User: How does a nanobody grip a site where greasy side chains lie among charged ones, so that covering the first means accommodating the second? My target is a PaaI family thioesterase from Actinomycetota.

Target: MADAHRAAGDGTVPGKVAGRLAERIGLEFLELDPSRVVARIPVEGNTQPYGILHGGATAMLCETVASIGTALAVGMEKQVMGIELNVNHIGAVKEGHVTAIGMPLHVGRSTAVWDVKVHDDESRLIAAGRLTLVIREPRRDE

Starting nanobody: QVQLVESGGGLVQAGGSLRLSCAASGSISSPFMMGWYRQAPGKQRELVAAIFLNTVTEYADSVKGRFTLSRDNAKNTVYLQMNSLKPEDTAVYYCNVRLDGDYWGQGTQVTVSS

Predicted starting complex, target first:
Amino acid sequence: MADAHRAAGDGTVPGKVAGRLAERIGLEFLELDPSRVVARIPVEGNTQPYGILHGGATAMLCETVASIGTALAVGMEKQVMGIELNVNHIGAVKEGHVTAIGMPLHVGRSTAVWDVKVHDDESRLIAAGRLTLVIREPRRDE
Amino acid sequence: QVQLVESGGGLVQAGGSLRLSCAASGSISSPFMMGWYRQAPGKQRELVAAIFLNTVTEYADSVKGRFTLSRDNAKNTVYLQMNSLKPEDTAVYYCNVRLDGDYWGQGTQVTVSS
Repeated sequence: MADAHRAAGDGTVPGKVAGRLAERIGLEFLELDPSRVVARIPVEGNTQPYGILHGGATAMLCETVASIGTALAVGMEKQVMGIELNVNHIGAVKEGHVTAIGMPLHVGRSTAVWDVKVHDDESRLIAAGRLTLVIREPRRDE
Repeated sequence: QVQLVESGGGLVQAGGSLRLSCAASGSISSPFMMGWYRQAPGKQRELVAAIFLNTVTEYADSVKGRFTLSRDNAKNTVYLQMNSLKPEDTAVYYCNVRLDGDYWGQGTQVTVSS
């Protein structure tokens, strides 16, 4: 099991560590622990045509939180891939950030299920997500 | 373009120590992973130690308590301090950085005699 670590310095880890898409949406990790992953994205730059946060950006935030959480729980060298993502978008957000808190519901040998709740800067629930992920051993030819 | 330069390998008696370094030249900013793999003759390459997400360090079970990974963030360099070396640690050790793909060093031989 990987040693979990909180973000250092100014309290964030840039989303670039999780890939270019996380970087594009401005994702930042606030907590990195196998039982709890917290990350946020800004509304600015991630809006849909009416000027509110795009539901797809929120879904991407949920996906990243659960994927990284699973890797922390099972070992970062393992391949972790999402196979089902469900998100209910509950509230609109026009400014600031949204923050996702992910916690595992199940972490097995080959699958994981995560619950992800997303809140705005006033702690209002704005989305609820559920992810199922598969866990595979790393490729031997690499 | 990233280039990785490894150093510190060599021949050592069992129980001894070595310190490997890997310096990254070029543009590296917040890689997914930076660390060390090794490959013994006739075996597959295996993870030895790495830092993931700039904050999470993982070790292979076979080296826990004997090897210590550290880094100098200002110089984009990681170090592998290998203590209490055993003949089964004999391998070519490769530096690896994962950043939108993999970058590998040329490898440095570590030989532990009994």

Reply: It has to balance shape, charge and hydrogen bonding. Every structure and binding change here is computed, not measured, and reflects how a model judges each variant's interface. Numbering runs sequentially along each chain, not by an antibody scheme, and all edits are in the binder.

User: What's the likely effect of Phe52Asp with Asp102Val?

Reply: Likely a large loss in binding. Phe52 in CDR2 rests against target Met76, while Asp102 in CDR3 has no steady partner. The variant cannot be placed reliably. A carboxylate is plausibly a poor neighbor for methionine, but this round doesn't separate the edits.

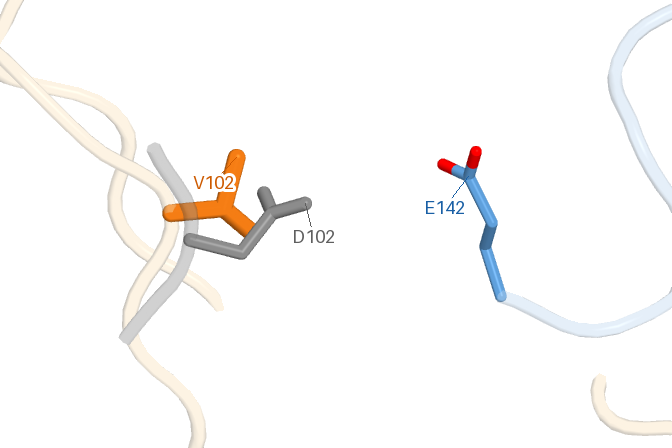
Asp102Val near target Glu142, overlaid on the earlier pose, with the old side chain gray, the new one orange and target residues blue. Throughout, dashed lines are the polar contacts of just the one model drawn; a bond that most other predictions lack is treated as absent in the text.

User: Is Asp100Leu likely to strengthen binding?

Reply: No, it probably weakens it greatly. Asp100 in CDR3 forms a salt bridge with target Arg20. Leucine is similar in size but uncharged, and no convincing complex emerges, which suggests that the charge matters.

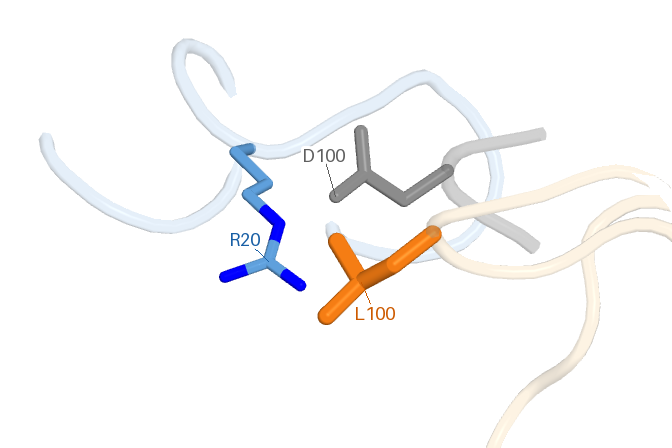
Asp100Leu beside target Arg20, overlaid on the earlier pose.

User: For Ser30Asn with Thr57Ile, which way does binding move?

Reply: Upward: predicted binding improves. In CDR1, Ser30 touches target Lys16, and the longer asparagine reaches Pro14 as well. In CDR2, Thr57 grazes target Asp3, whereas isoleucine has no steady contact. The wider CDR1 contact may explain the gain, though either edit could contribute. Both carry forward in the current lead.

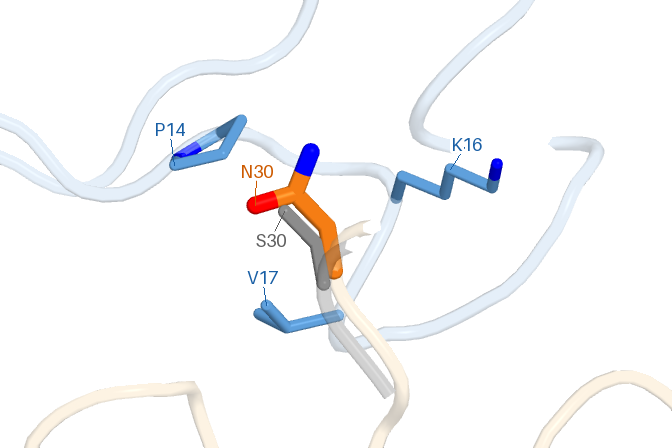
Ser30Asn with target Pro14, Lys16 and Val17.

User: Does Phe32Leu with Val56Ile leave binding unchanged?

Reply: No, predicted binding falls sharply. Phe32 in CDR1 spans target Val17 and Met76, and Val56 in CDR2 meets target Leu72. The variant has no dependable placement. Both edits preserve hydrophobicity, so shape may be the trouble, through the lost ring, the added bulk or both.

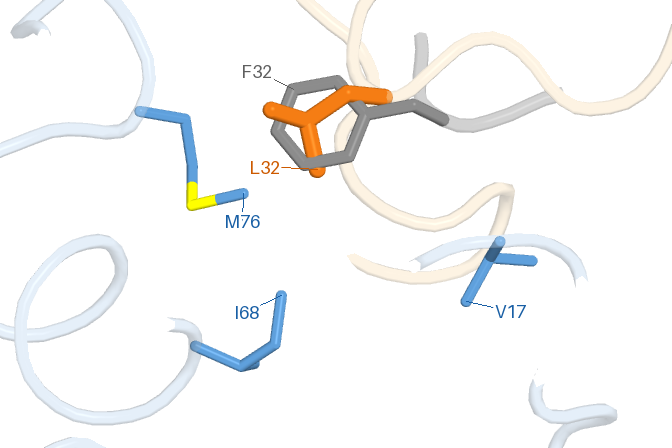
Phe32Leu with target Val17, Ile68 and Met76.

User: Does Ser29Ile weaken the interaction?

Reply: Yes, it is predicted to. The backbone of Ser29 in CDR1 hydrogen-bonds to target Lys16, while isoleucine only brushes that residue. Changing the side chain may alter how the loop presents its backbone.

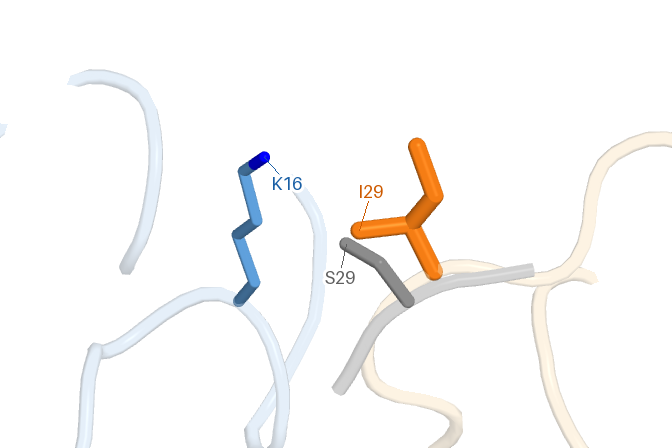
Ser29Ile beside target Lys16.

User: So if I introduce Ser29Lys and Leu99Trp, does binding go down?

Reply: Yes, it is expected to drop. In CDR3, tryptophan settles against target Lys16 and Arg20, which Leu99 only skims. However, Lys29 loses the backbone bond to target Lys16 and brings like charges near each other. The extra packing apparently doesn't compensate, or carries its own cost.

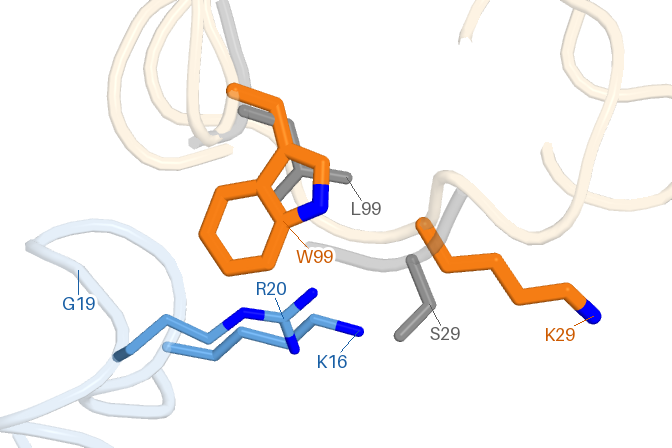
Leu99Trp and Ser29Lys with target Lys16, Gly19 and Arg20.

User: What's the likely effect of Ser29Lys with Phe52Tyr?

Reply: Likely a loss in binding. Here Lys29 keeps the backbone bond to target Lys16, and Tyr52 stays against target Met76 while adding a hydrogen bond to Glu77. The contacts don't explain the decline.

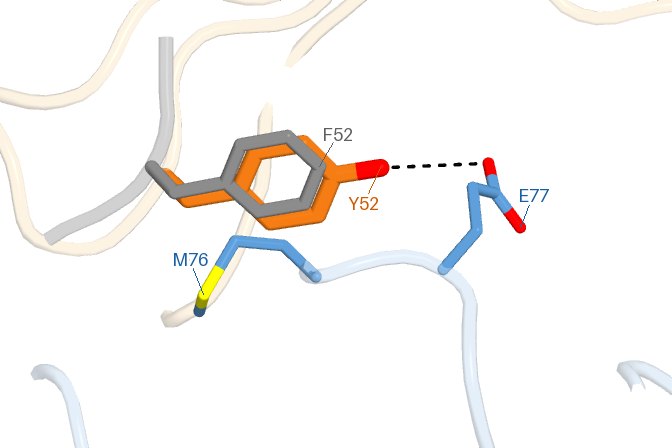
Phe52Tyr with target Met76 and Glu77.

User: Is Val56Tyr with Glu58Lys likely to strengthen binding?

Reply: No, it probably weakens it. Tyr56 retains the contact with target Leu72 and adds packing and hydrogen bonds with Arg6 and Leu32, the latter bond to its backbone. Lys58, also in CDR2, forms salt bridges with target Asp3 and Glu77, but gives up Glu58's contact with target Met76 and the hydrogen bond to its backbone. That hold may be worth more than the additions, though neither edit is tested alone.

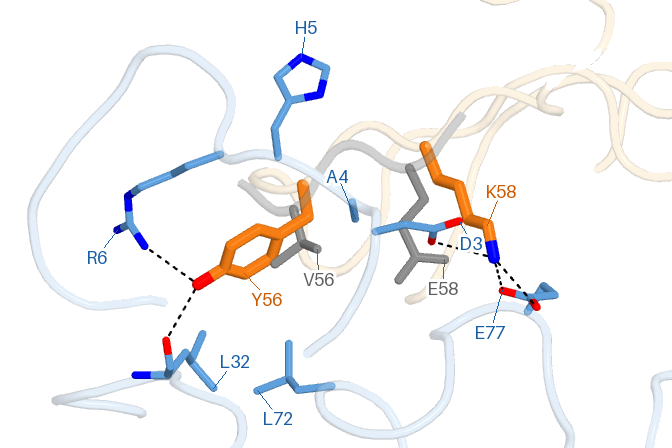
Val56Tyr and Glu58Lys with target Asp3, Arg6, Leu32, Leu72 and Glu77.

User: For Asn54Phe, in which direction does binding change, if at all?

Reply: Downward: modelled binding deteriorates greatly. Asn54 in CDR2 lies against target Val17, which phenylalanine hardly touches. The nanobody shifts, and its Asn30 loses target Pro14. The ring probably doesn't fit the original arrangement, even beside a hydrophobic neighbor.

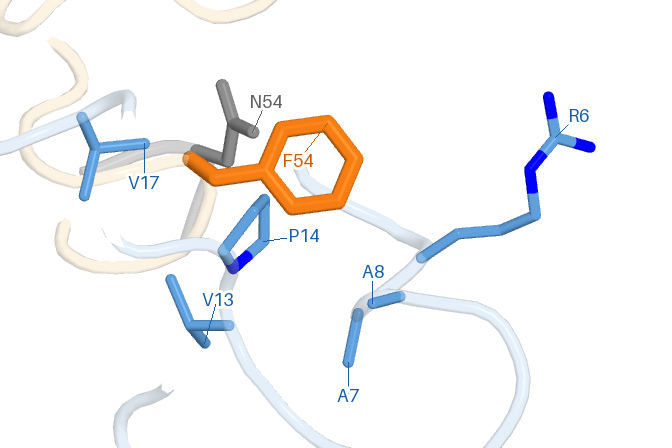
Asn54Phe with target Arg6, Val13, Pro14 and Val17.

User: Does Ser29Gly leave binding unchanged?

Reply: No, predicted binding goes down. The backbone bond to target Lys16 disappears, although binder Glu58 gains a contact with target Gly75. Glycine has the backbone atoms for that bond, so the loss may reflect a looser loop.

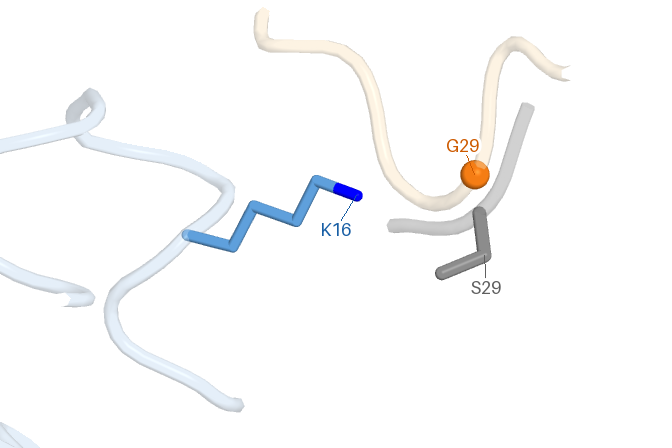
Ser29Gly beside target Lys16.

User: Does Pro31Ile weaken the interaction?

Reply: Yes, severely, according to the prediction. Pro31 in CDR1 makes only glancing contact with target Val17, yet the variant finds no reliable binding position. Direct contact explains little here; proline's rigid ring may hold the neighboring residues in place.

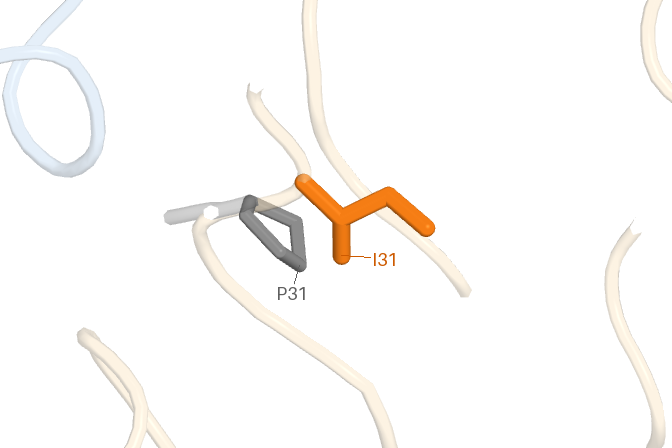
Pro31Ile overlaid on the earlier pose, with no target residue close enough to draw.

User: So if I introduce Ser29Val and Val56Gly, does binding go down?

Reply: Yes, computed binding drops steeply. In the current lead, Ser29 bonds to target Lys16 and Val56 covers target Leu72; the variant's placement is uncertain. Glycine removes a hydrophobic side chain and valine may disturb CDR1, but their shares of the loss are unknown.

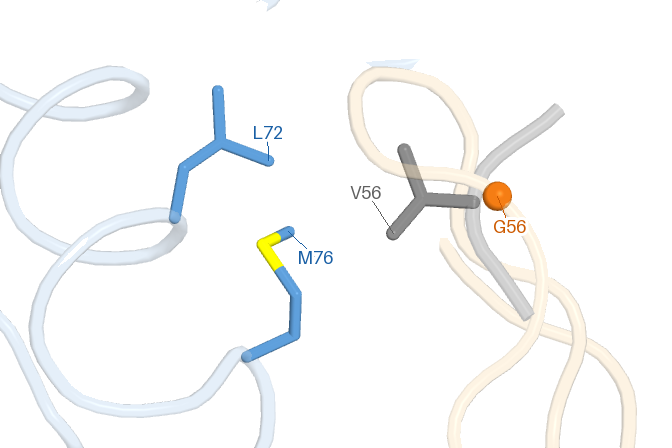
Val56Gly with target Leu72 and Met76, overlaid on the earlier pose.

User: What's the likely effect of Phe52His?

Reply: Likely a large loss in binding. Phe52 offers target Met76 a broad nonpolar face, and with histidine no trustworthy complex appears. The smaller, more polar ring presumably suits methionine less well, in line with the round containing Phe52Asp.

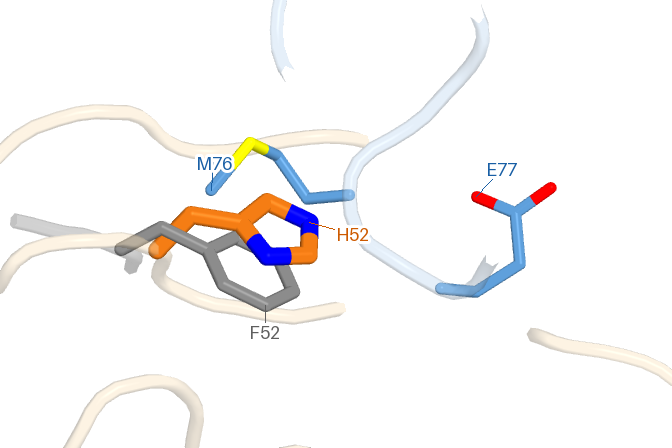
Phe52His with target Met76 and Glu77.

User: Is Asn30Arg with Thr55Ser likely to strengthen binding?

Reply: No, it probably weakens it substantially. Asn30 sits against target Pro14 and Lys16, while Thr55 in CDR2 just grazes target Val13 and Leu32. The variant cannot be positioned with confidence. A long, positive arginine near that lysine is a plausible cause, but Thr55Ser may contribute.

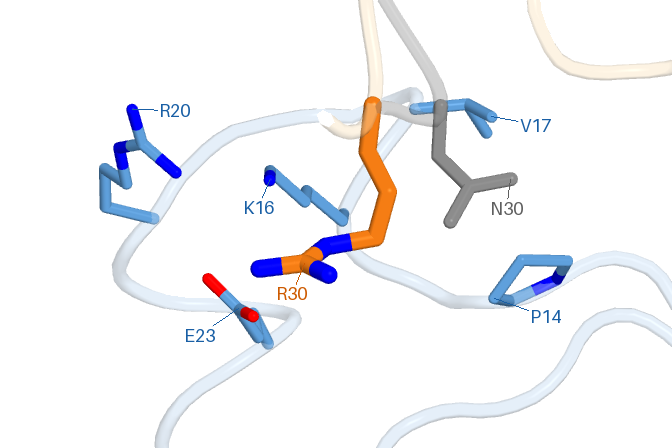
Asn30Arg with target Pro14, Lys16, Val17, Arg20 and Glu23, overlaid on the earlier pose.

User: For Glu58Gln, which way does binding move?

Reply: Upward: predicted binding improves. Glutamine preserves glutamate's contact with target Met76 and the bond to its backbone, then adds packing against Gly75 and a hydrogen bond to Glu77. A neutral amide of nearly the same shape probably relieves repulsion from that target carboxylate and can donate a bond to it. The edit joins the current lead.

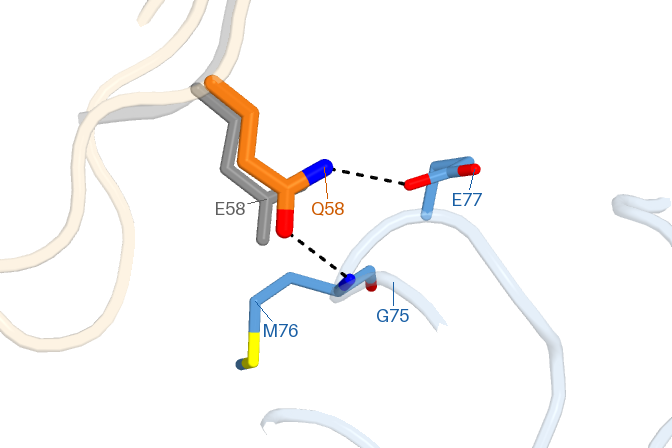
Glu58Gln with target Gly75, Met76 and Glu77.

User: Does Phe32Tyr leave binding unchanged?

Reply: Yes, essentially unchanged in the prediction. The ring still spans target Val17 and Met76, and tyrosine adds a hydrogen bond to the Met76 backbone. That may only repay the cost of taking its hydroxyl out of water. The current lead keeps phenylalanine.

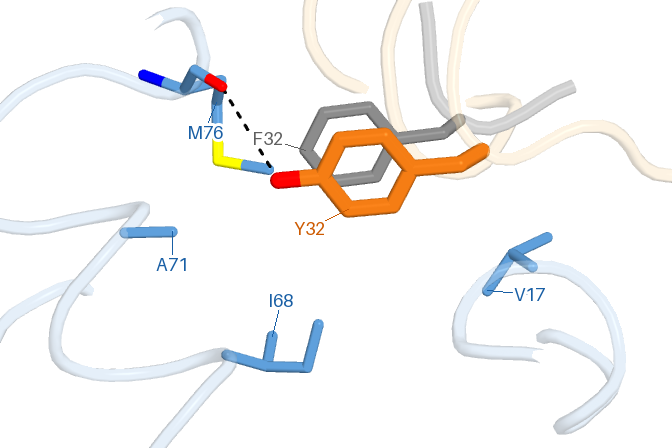
Phe32Tyr with target Val17, Ile68, Ala71 and Met76.

User: Does Ser29Trp with Phe52His weaken the interaction?

Reply: Yes, the modelled interaction is far weaker. Trp29 keeps the backbone bond to target Lys16 but loses a second bond that serine's side chain makes in the current lead. His52 still touches target Met76, yet binder Gln58 loses both its packing and its hydrogen bond there. Phe52His alone is strongly disfavored in an earlier round, so it may account for much of this.

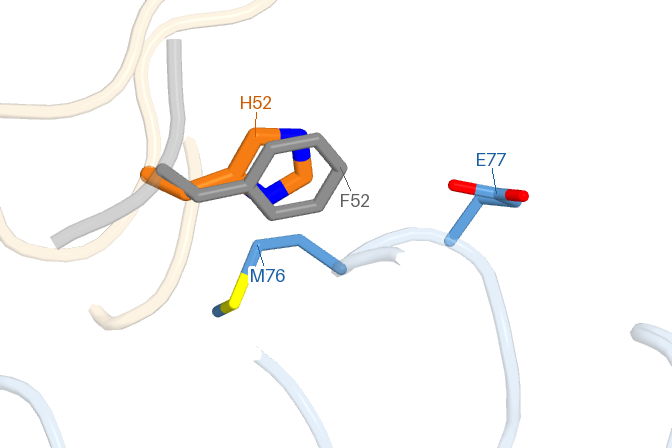
Phe52His beside target Met76 and Glu77.

User: Which design comes out best overall?

Reply: The one carrying Ser30Asn, Thr57Ile and Glu58Gln. Its predicted binding is far better than the starting nanobody's, with moderate confidence in the interface.

Final nanobody: QVQLVESGGGLVQAGGSLRLSCAASGSISNPFMMGWYRQAPGKQRELVAAIFLNTVIQYADSVKGRFTLSRDNAKNTVYLQMNSLKPEDTAVYYCNVRLDGDYWGQGTQVTVSS

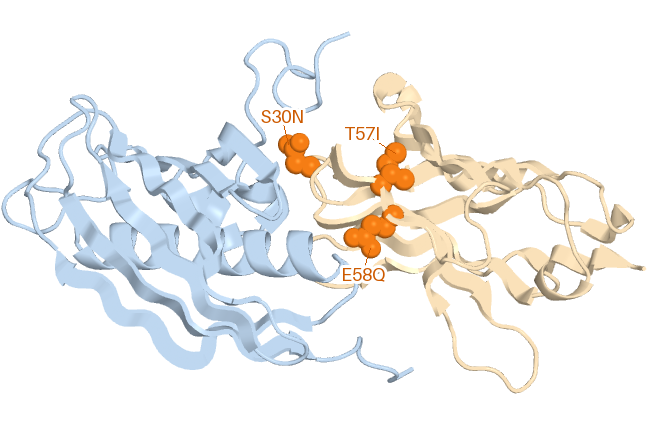
The whole final complex, with the target pale blue, the binder pale orange and the side chains changed by Ser30Asn, Thr57Ile and Glu58Gln as orange spheres.

User: What does this target want from a binder?

Reply: The predictions favor a hydrophobic center around target Met76, built from binder Phe32, Phe52 and Leu53. That leucine, never edited, also reaches target Val17, Leu32 and Ile68. Position 32 accepts phenylalanine or tyrosine, while 52 fares best with phenylalanine among the variants tried.

Around that center, they favor matched polar partners: neutral Gln58 for target Glu77 and the Met76 backbone, negative Asp100 for target Arg20, and small Ser29 for target Lys16. Asn30, favored together with Ile57, covers target Pro14 and Lys16. Binder Leu99 also meets that lysine, and framework Gln44 hydrogen-bonds to target Arg140.

They argue against removing the charge at 100, replacing Ser29 or Pro31, and putting histidine at 52 or a bulky ring at 54. Positive side chains at 29, 30 and 58 also fare poorly, though only paired edits test them. Extra contacts alone are no assurance of better predicted binding, especially when the hold on target Met76 or Lys16 loosens.